# Reading an interface: a minibinder against an Immunity protein 43 domain

The starting design was a 90-residue minibinder, modelled with its strands and loops lying across a site built mostly of loops. Its target was an Immunity protein 43 domain-containing protein from Bacteroidota, possibly represented here by just one domain. All structures and binding effects below were predicted by computation, not measured.

Target sequence: MNYYILSNNYRLQTTFTSDGVLAEGYDQKNPFPPMKYSWTKPRDLNRVYPSELNYIFKGGIFKLDYASFWDGYIVSREFKELIDILRCPVYKSVRLNVLNIKGERISNEGEYFFLDMRHSVQDVVDYPKSLFFLNEDMIKMRGLTIEQVKSTGDYFGNIKAYEKIALKEEKVDFNIFKLKDIAVHDLVCDEECYLKIRNSFDRVKCINLTDLKEYNERFGWSN

Starting binder: KRKFLSAEIIDDDGNISVATISADPDNPELFHVLLLDEDGDTYPQFLSADELMSNVVRVPEGDGSVVHVNGPESTPESKARFKELLEELR

The two are predicted to dock like this:
């Protein structure tokens, strides 16, 4: 079975989540405070979810279906409805009130949510069948040897780039999910989910885990 | 031309985490920082050069040396070297 990492079709999606912040309020004099002060720290165990949360955005047009953001994801209602009919780990969500820097609601017809998916699928990466490069400089700085990393299988934090990620298919119970122990935050999906995304969401790009060249080029990880 | 940096960085809980730092292709004022926490989870942050200067601990270089950005071994010269590395990402 094929698996795909979610990315964006940057020819169609010009909304960038790095242009905004999550906040319980709005301060005209300082609209972009660090999010730990405007809402919560990342991965806070005691995080409180209000009925609605502001997303204060620099741009004038806000339109996307899926993007990785902070310790979660910003999604359209339509995308959220897709994952709600699929097998997906439990998540919490909050509806976003998308504001411009003047505190005015951006007049687009979309509804958006922040998804907090804390559960990561573990022990499913098949490193022997994967193709990746070790980060020798980081390994040395951390006081390790390449032999120690290989013999213990302690690859997390020690990989420079992935060209191919193979999964242990028999251990994957979800159609769309977040991977643990790998330097990837974007969601991964199976063939069933991929076909539904491809048919419905042209702003979302699914990249096959067998060839991550395009995914890596976005972040300069190809060397 | 460097495409990304690997670093140790102080996270929001004060712990040292591994980070991968690259230029944010969408926002030239920011860097995409993928934090790898000790529990095996990852998440991005979007940090400015000033925030990185404040929070990065050390960065390995390809010649086997270490750039110390914050901590007892840091110097004005090592901080300046880190600024150069950040500009090389852009």
């Amino acid at each position: 079975m094929n698996y795909y990492i979610l990315s964006n079709n940057y020819r169609l999606q010009t909304t960038f989540t790095s242009d905004g912040v999550l906040a319980e309020g709005y301060d005209q004099k300082n609209p972009f405070p660090p999010m730990k002060y405007s809402w919560t720290k990342p991965r806070d165990l005691n995080r409180v979810y209000p009925s609605e949360l502001n997303y204060i955005f620099k741009g004038g047009i806000f339109k996307l279906d899926y993007a990785s953001f902070w310790d979660g994801y910003i999604v359209s209602r339509e995308f959220k409805e897709l994952i709600d009919i699929l097998r997906c780990p439990v998540y919490k969500s909050v509806r976003l009130n998308v504001l411009n820097i003047k505190g005015e609601r951006i007049s687009n017809e979309g509804e958006y949510f922040f998804l907090d998916m804390r559960h990561s699928v573990q022990d499913v990466v098949d490193y022997p069948k994967s193709l990746f490069f070790l980060n020798e400089d980081m390994i040395k700085m951390r006081g390790l040897t390449i032999e120690q990393v290989k013999s213990t299988g302690d690859y997390f934090g020690n990989i420079k780039a992935y060209e191919k990620i193979a999964l242990k298919e028999e251990k994957v119970d979800f159609n769309i999910f977040k991977l643990k122990d790998i330097a990837v935050h974007d969601l991964v999906c199976d063939e069933e989910c991929y076909l539904k995304i491809r048919n419905s969401f042209d702003r979302v790009k699914c990249i096959n885990l067998t060839d991550l060249k395009e995914y890596n080029e976005r972040f300069g990880w190809s060397n | 031309k460097r495409k990304f940096l690997s670093a140790e960085i102080i996270d929001d809980d004060g712990n040292i985490s591994v980070a991968t730092i690259s230029a944010d292709p969408d926002n030239p004022e920011l860097f995409h920082v993928l934090l790898l926490d000790e529990d095996g989870d990852t998440y991005p942050q979007f940090l400015s050069a000033d925030e990185l200067m404040s929070n990065v601990v050390r960065v390995p270089e390809g010649d086997g040396s270490v750039v110390h950005v914050n901590g007892p071994e840091s110097t004005p010269e090592s901080k300046a070297r880190f600024k150069e590395l950040l500009e090389e990402l852009r």

Binder strand 4 ran past target residues W70, D181 and H185, while strand 3 rested on the target's F156, A183 and F219. Strands 1 and 5 met a target helix at M138 and M141, and binder loop residues D24 to N27 reached the target's S18, D19 and R218.

Each step made one swap in the binder and compared the result with the template, meaning the best design up to that point.

## 1. D24->N

Binder loop residue D24 formed a hydrogen bond with the target's S18. With asparagine in its place, the predicted verdict was an equivalent binder, and the template stayed.

N24 only grazed S18, and binder P25 lost contact with target R218. The hydrogen bond apparently contributed little.

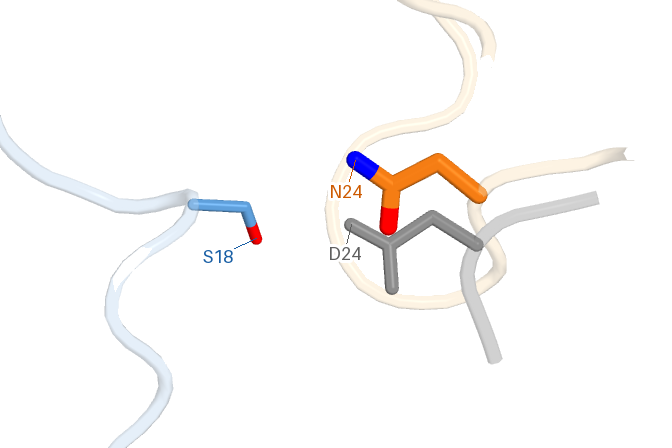
D24->N beside target S18, with the old side chain in gray, the new one in orange and the target in blue. Here and below, any dashes link polar atoms that lie close in one sampled model; the description keeps to bonds found in a majority of the models.

## 2. F46->N

F46, on binder strand 4, rested against target S18. For predicted binding, swapping it for asparagine was inconsequential, and the swap was dropped.

N46 made no lasting contact with the target. A small polar serine offers an aromatic ring little surface to bury, so there was probably little to lose.

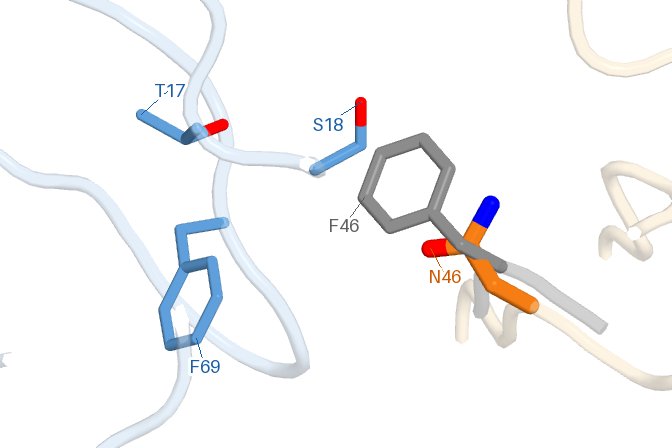
F46->N with target T17, S18 and F69.

## 3. P25->V

In the binder loop, P25 leaned on target R218. The valine variant was predicted to be indistinguishable from the template, which remained in place.

V25 lost that contact, and its neighbor D26 lost a salt bridge to R218. Ion pairs compete with water, which may explain why this one seemed dispensable.

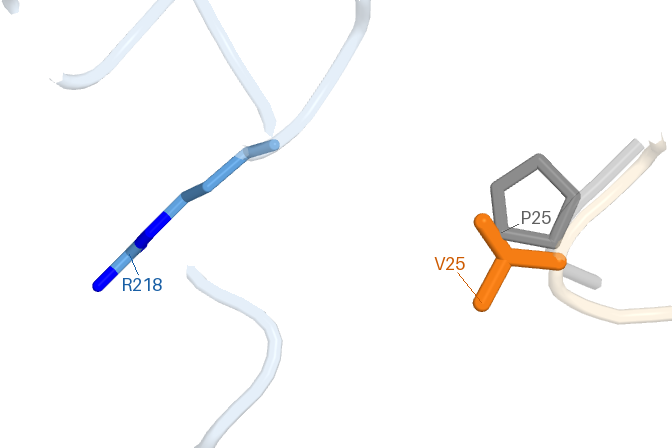
P25->V near target R218.

## 4. D12->E

Binder loop residue D12 lay against target P42. The computed verdict on glutamate was an equivalent binder, so aspartate stayed.

E12 touched the same proline. The swap preserved the charge and added one methylene, which evidently found nothing new to do.

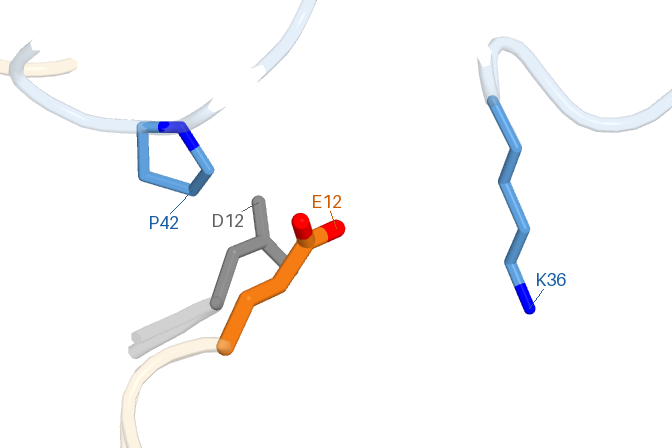
D12->E with target K36 and P42.

## 5. V56->P

V56 sat in a binder loop shortly before strand 5, without any persistent target contact. For predicted binding, proline here was beneficial, and this variant became the template.

P56 made no stable contact either, but the interface shifted elsewhere. Binder E8 gained a salt bridge to target R142, and binder V18 settled against target G157. Binder L36 moved from target A183 to D181, while binder S6 and T42 lost their packing on target M138 and F156, respectively.

Proline restricts the backbone, so it may have steadied the loop and adjusted how the strands met the target. The contacts alone did not establish the cause.

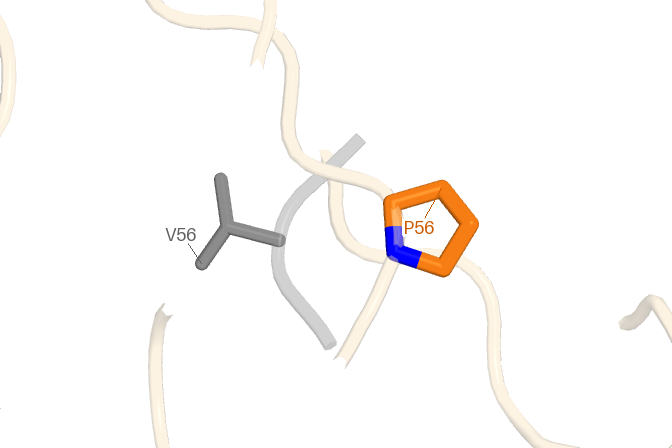
V56->P, with no target residue near enough to draw.

## 6. L34->K

L34, on binder strand 3, packed against target A183. The lysine variant was flagged as probably looser than the template in the prediction, and leucine was retained.

K34 touched both A183 and W221 of the target. On the next strand, binder T42 gave up side-chain hydrogen bonds to target K178 and H185, gaining backbone-mediated bonds with K178 and I182 and contact with V184. Binder Y43 lost contact with target R118.

Lysine's methylenes can lie against nonpolar groups, but its charged tip is costly to remove from water. That cost, or the disturbance to strand 4, plausibly outweighed the added contacts.

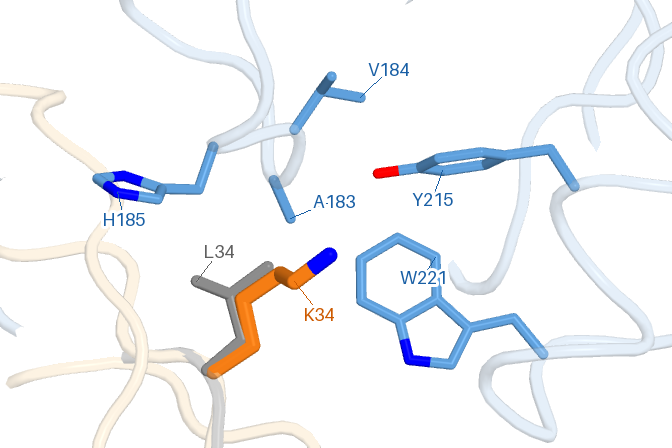
L34->K among target A183, V184, H185, Y215 and W221.

## 7. D24->N

The same swap as in step 1 was made in the template carrying P56, where binder D24 still hydrogen-bonded to target S18. The predicted verdict was an equivalent binder, and D24 stayed.

N24 had no consistent target contact, and binder P25 again left target R218. Elsewhere, binder D11 gained a salt bridge to target R43. In both backgrounds, the bond to S18 looked optional.

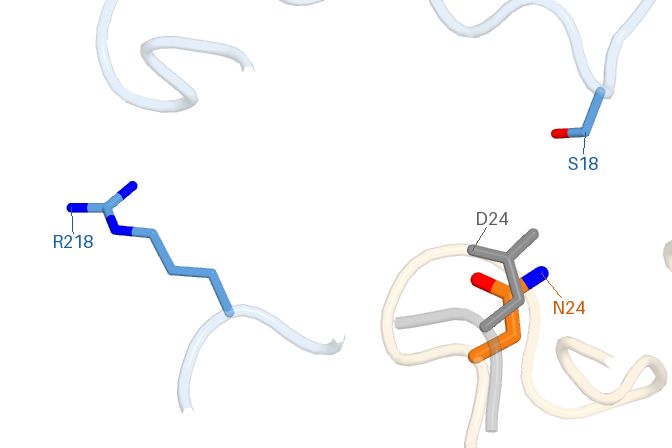
D24->N with target S18 and R218.

## 8. E73->D

E73 lay in a binder loop with no regular target contact. Shortening it to aspartate made no real difference to predicted binding, and the template was unchanged.

D73 also stayed off the target, as one might expect of so conservative a swap. Binder D24 lost its hydrogen bond to target S18, again at no apparent cost.

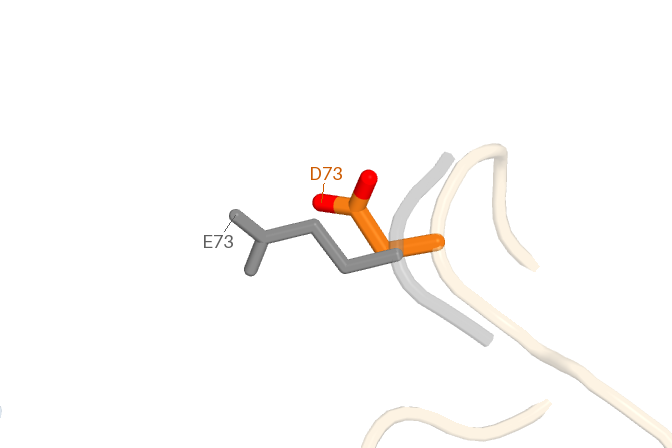
E73->D, with no target residue within drawing range.

## 9. E38->R

Binder loop residue E38 only brushed target R43 and F156. The arginine variant was computed to bind much like the template and was set aside.

R38 brushed the same residues. Reversing a charge near an arginine might have introduced repulsion, but these long side chains probably had room to avoid one another.

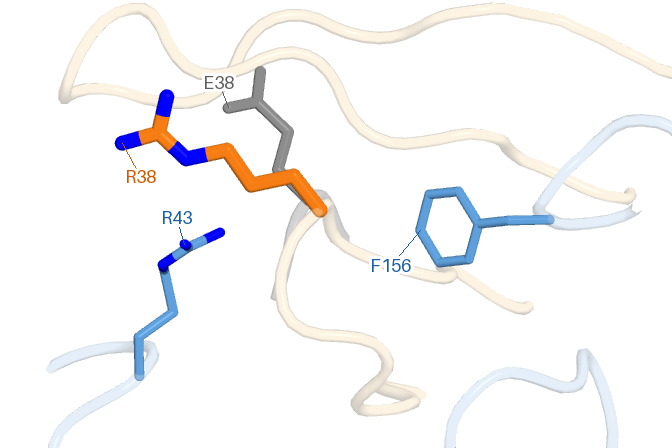
E38->R near target R43 and F156.

## 10. L30->Y

L30, in a binder loop, made marginal contact with target S18. With tyrosine there, the modelled verdict was an equivalent binder, and leucine was kept.

Y30 found no steady partner, although binder E8 picked up contact with target M138. The larger ring presumably had no pocket to fill.

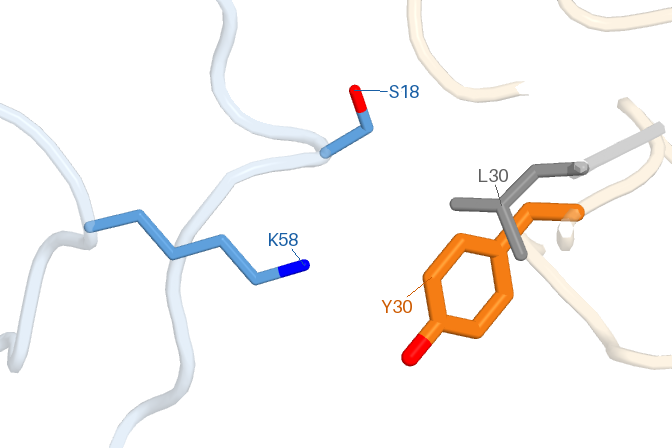
L30->Y with target S18 and K58.

## 11. K3->T

Near the binder's N-terminus, K3 skimmed target F219 and G220. Threonine was inconsequential for predicted binding and was not carried forward.

T3 packed on G220 and hydrogen-bonded to its backbone, while binder D24 lost its bond to target S18. A new bond from a terminal loop may do little more than replace one with water.

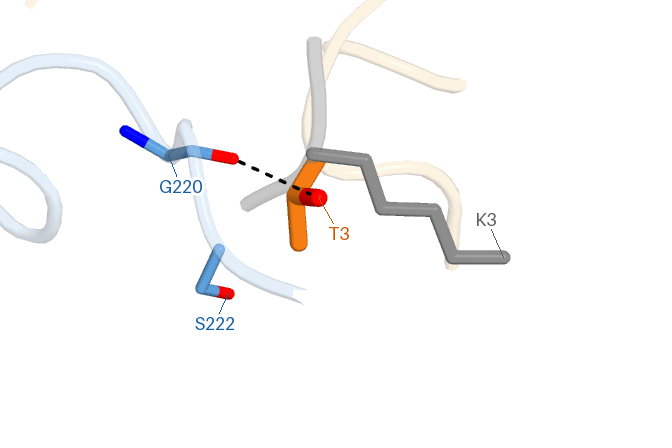
K3->T beside target G220 and S222.

## 12. P44->T

P44, within binder strand 4, packed against target W70 and H185. The threonine variant was flagged as probably tighter than the template in the prediction, and it became the new template.

T44 kept the contact with H185 and bound the backbone of W70 through both its own backbone and its hydroxyl. Nearby, the backbone of binder T42 gained hydrogen bonds to target K178 and H185. Around target R43, binder N15 gained a hydrogen bond and binder D37 lost a salt bridge. Binder Y43 also left target R118.

Proline has no backbone NH to donate and fits poorly in a regular strand. Threonine restores that donor, favors strands and adds a hydroxyl. Together these features probably let strand 4 engage the target backbone, though this swap could not separate them.

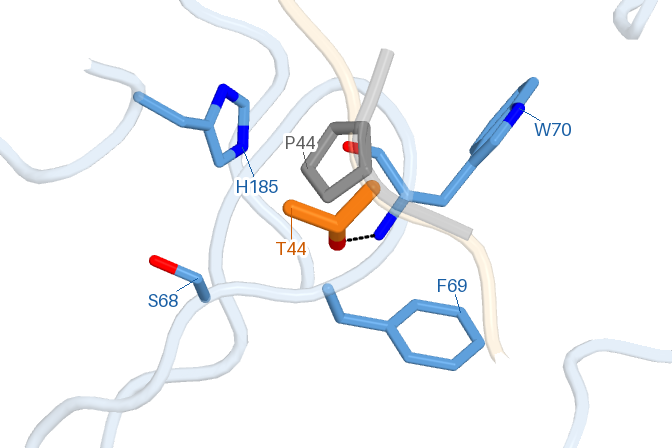
P44->T with target S68, F69, W70 and H185.

## 13. D39->W

Binder loop residue D39 packed on target R43 and formed a salt bridge with it, while its backbone hydrogen-bonded to target K180. The predicted verdict on tryptophan was an equivalent binder, so D39 remained.

W39 lost the salt bridge but preserved the packing and the backbone bond. Binder N15 left R43, whereas binder T42 and T44 gained hydrogen bonds to target V184 and H185, respectively. These changes may have balanced out, or the charge may have mattered little.

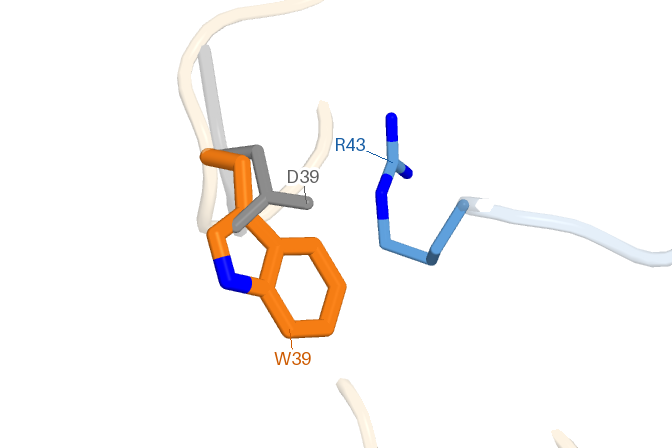
D39->W beside target R43.

## 14. E61->Y

E61, on binder strand 5, scarcely touched target D137. Tyrosine had no appreciable effect on predicted binding, and the template stood.

Y61 was just as peripheral. Binder S22 gained a hydrogen bond to the backbone of target F219, without evident benefit. Removing a negative charge near D137 seemingly relieved little repulsion.

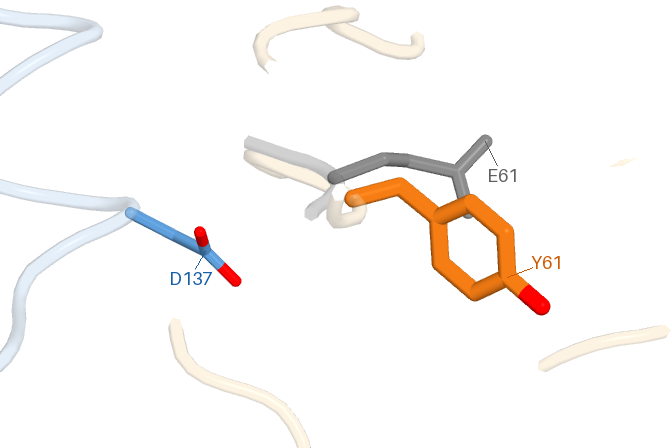
E61->Y near target D137.

## 15. E61->S

The same glutamate, at the fringe of target D137, was next swapped for serine. This variant was predicted to be indistinguishable from the template, and E61 stayed.

S61 also only grazed D137, and the bond from binder S22 to target F219 reappeared. Acidic, aromatic and small polar side chains all fared alike, suggesting that the target hardly sensed this position.

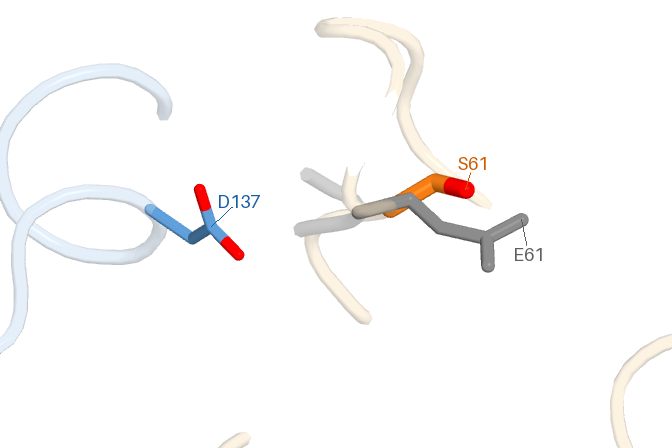
E61->S near target D137.

## 16. E38->D

Binder E38 still made only glancing contact with target R43 and F156. The computed verdict on aspartate was an equivalent binder, and the swap was not adopted.

D38 formed a salt bridge with R43, but binder N15 lost its hydrogen bond to that arginine, and binder K3 left target G220. R43 may simply have traded partners. As in step 9, charge at this position seemed to decide little.

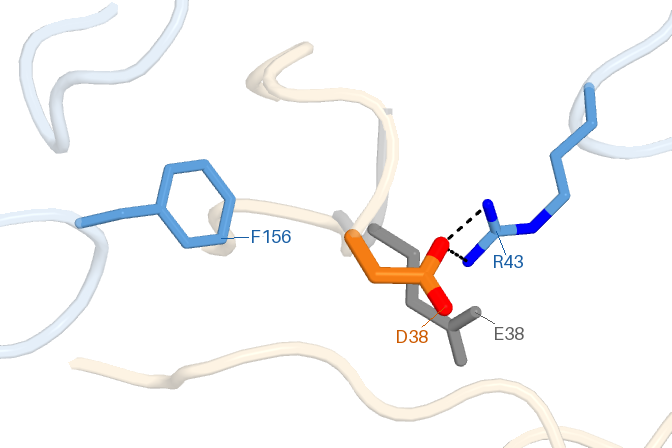
E38->D with target R43 and F156.

## 17. A7->P

A7, on binder strand 1, lightly touched target M138. For predicted binding, proline here was inconsequential, and alanine was retained.

P7 kept the faint contact. Binder S6 and D41 lost hydrogen bonds to target N135 and S120, respectively, while the backbone of binder G62 gained one to target D137. Proline often disrupts strands, and the contacts left its tolerance here unexplained.

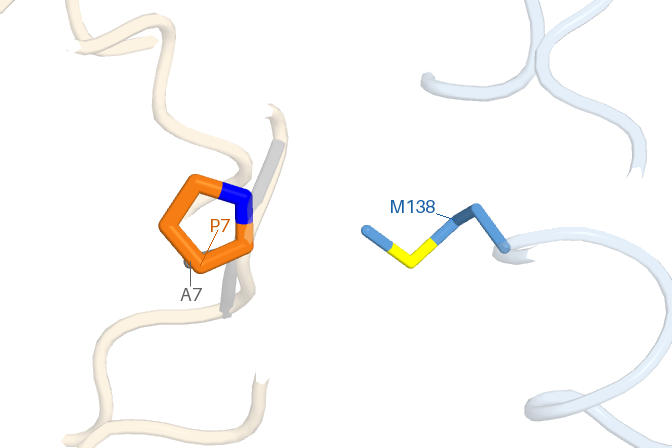
A7->P beside target M138.

## 18. V18->Q

V18, on binder strand 2, rested on target G157. The glutamine variant was expected to bind about as well as the template, which was left as it was.

Q18 rested on the same glycine. This contact apparently did not require a branched hydrophobic side chain.

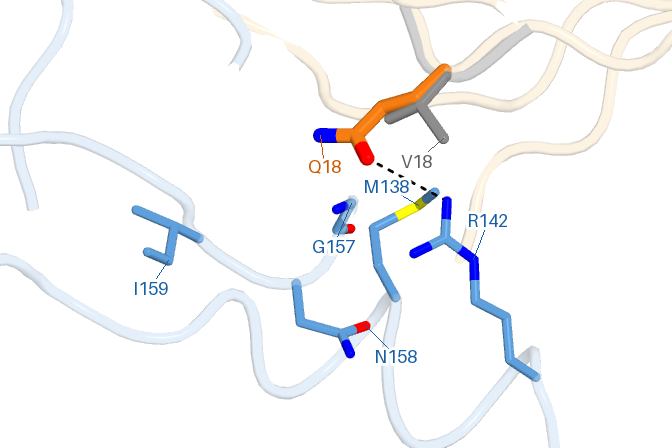
V18->Q among target M138, R142, G157, N158 and I159.

## The best design

The best design was the template from step 12, carrying V56->P + P44->T. Its predicted binding was far better than that of the start, and its interface was modelled with confidence.

Final binder: KRKFLSAEIIDDDGNISVATISADPDNPELFHVLLLDEDGDTYTQFLSADELMSNPVRVPEGDGSVVHVNGPESTPESKARFKELLEELR

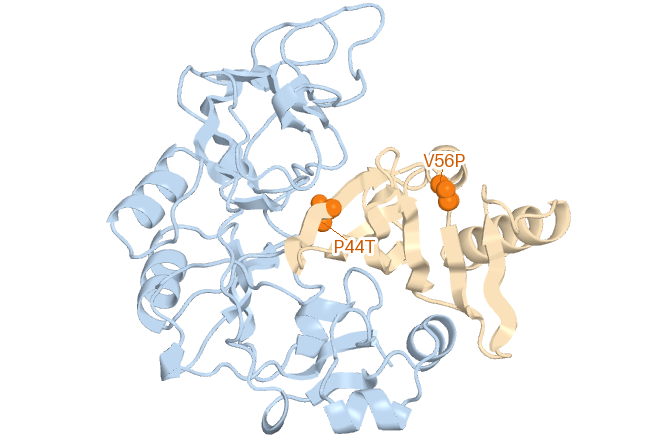
The final complex, with the target in pale blue, the binder in pale orange and the side chains that differ from the start as orange spheres.

## What this target wants

The predictions favored hydrogen bonding along binder strand 4. G40 paired with the backbone of target D181, T42 engaged target K178 and H185, and T44 bound the backbone of target W70. At position 44, a strand-forming residue with a free NH and a hydroxyl did better than proline. Proline was favored instead at loop position 56, away from the target.

Beside strand 4, the predictions preferred nonpolar L34 against target A183 and W221, making lysine there the swap to avoid. Further packing came from binder F4 and H32 on target W221, binder L36 on target F156, and binder P60 and V66 on target M141. These residues were never swapped, so their side-chain requirements remained untested.

Binder positions 3, 7, 12, 18, 24, 25, 30, 38, 39, 46, 61 and 73 tolerated the swaps tried. Individual bonds to target S18, R43 and R218 came and went with little change in predicted binding. The predictions therefore favored preserving the strand 4 bonds and the neighboring nonpolar packing over adding charge or bulk at these tolerant positions.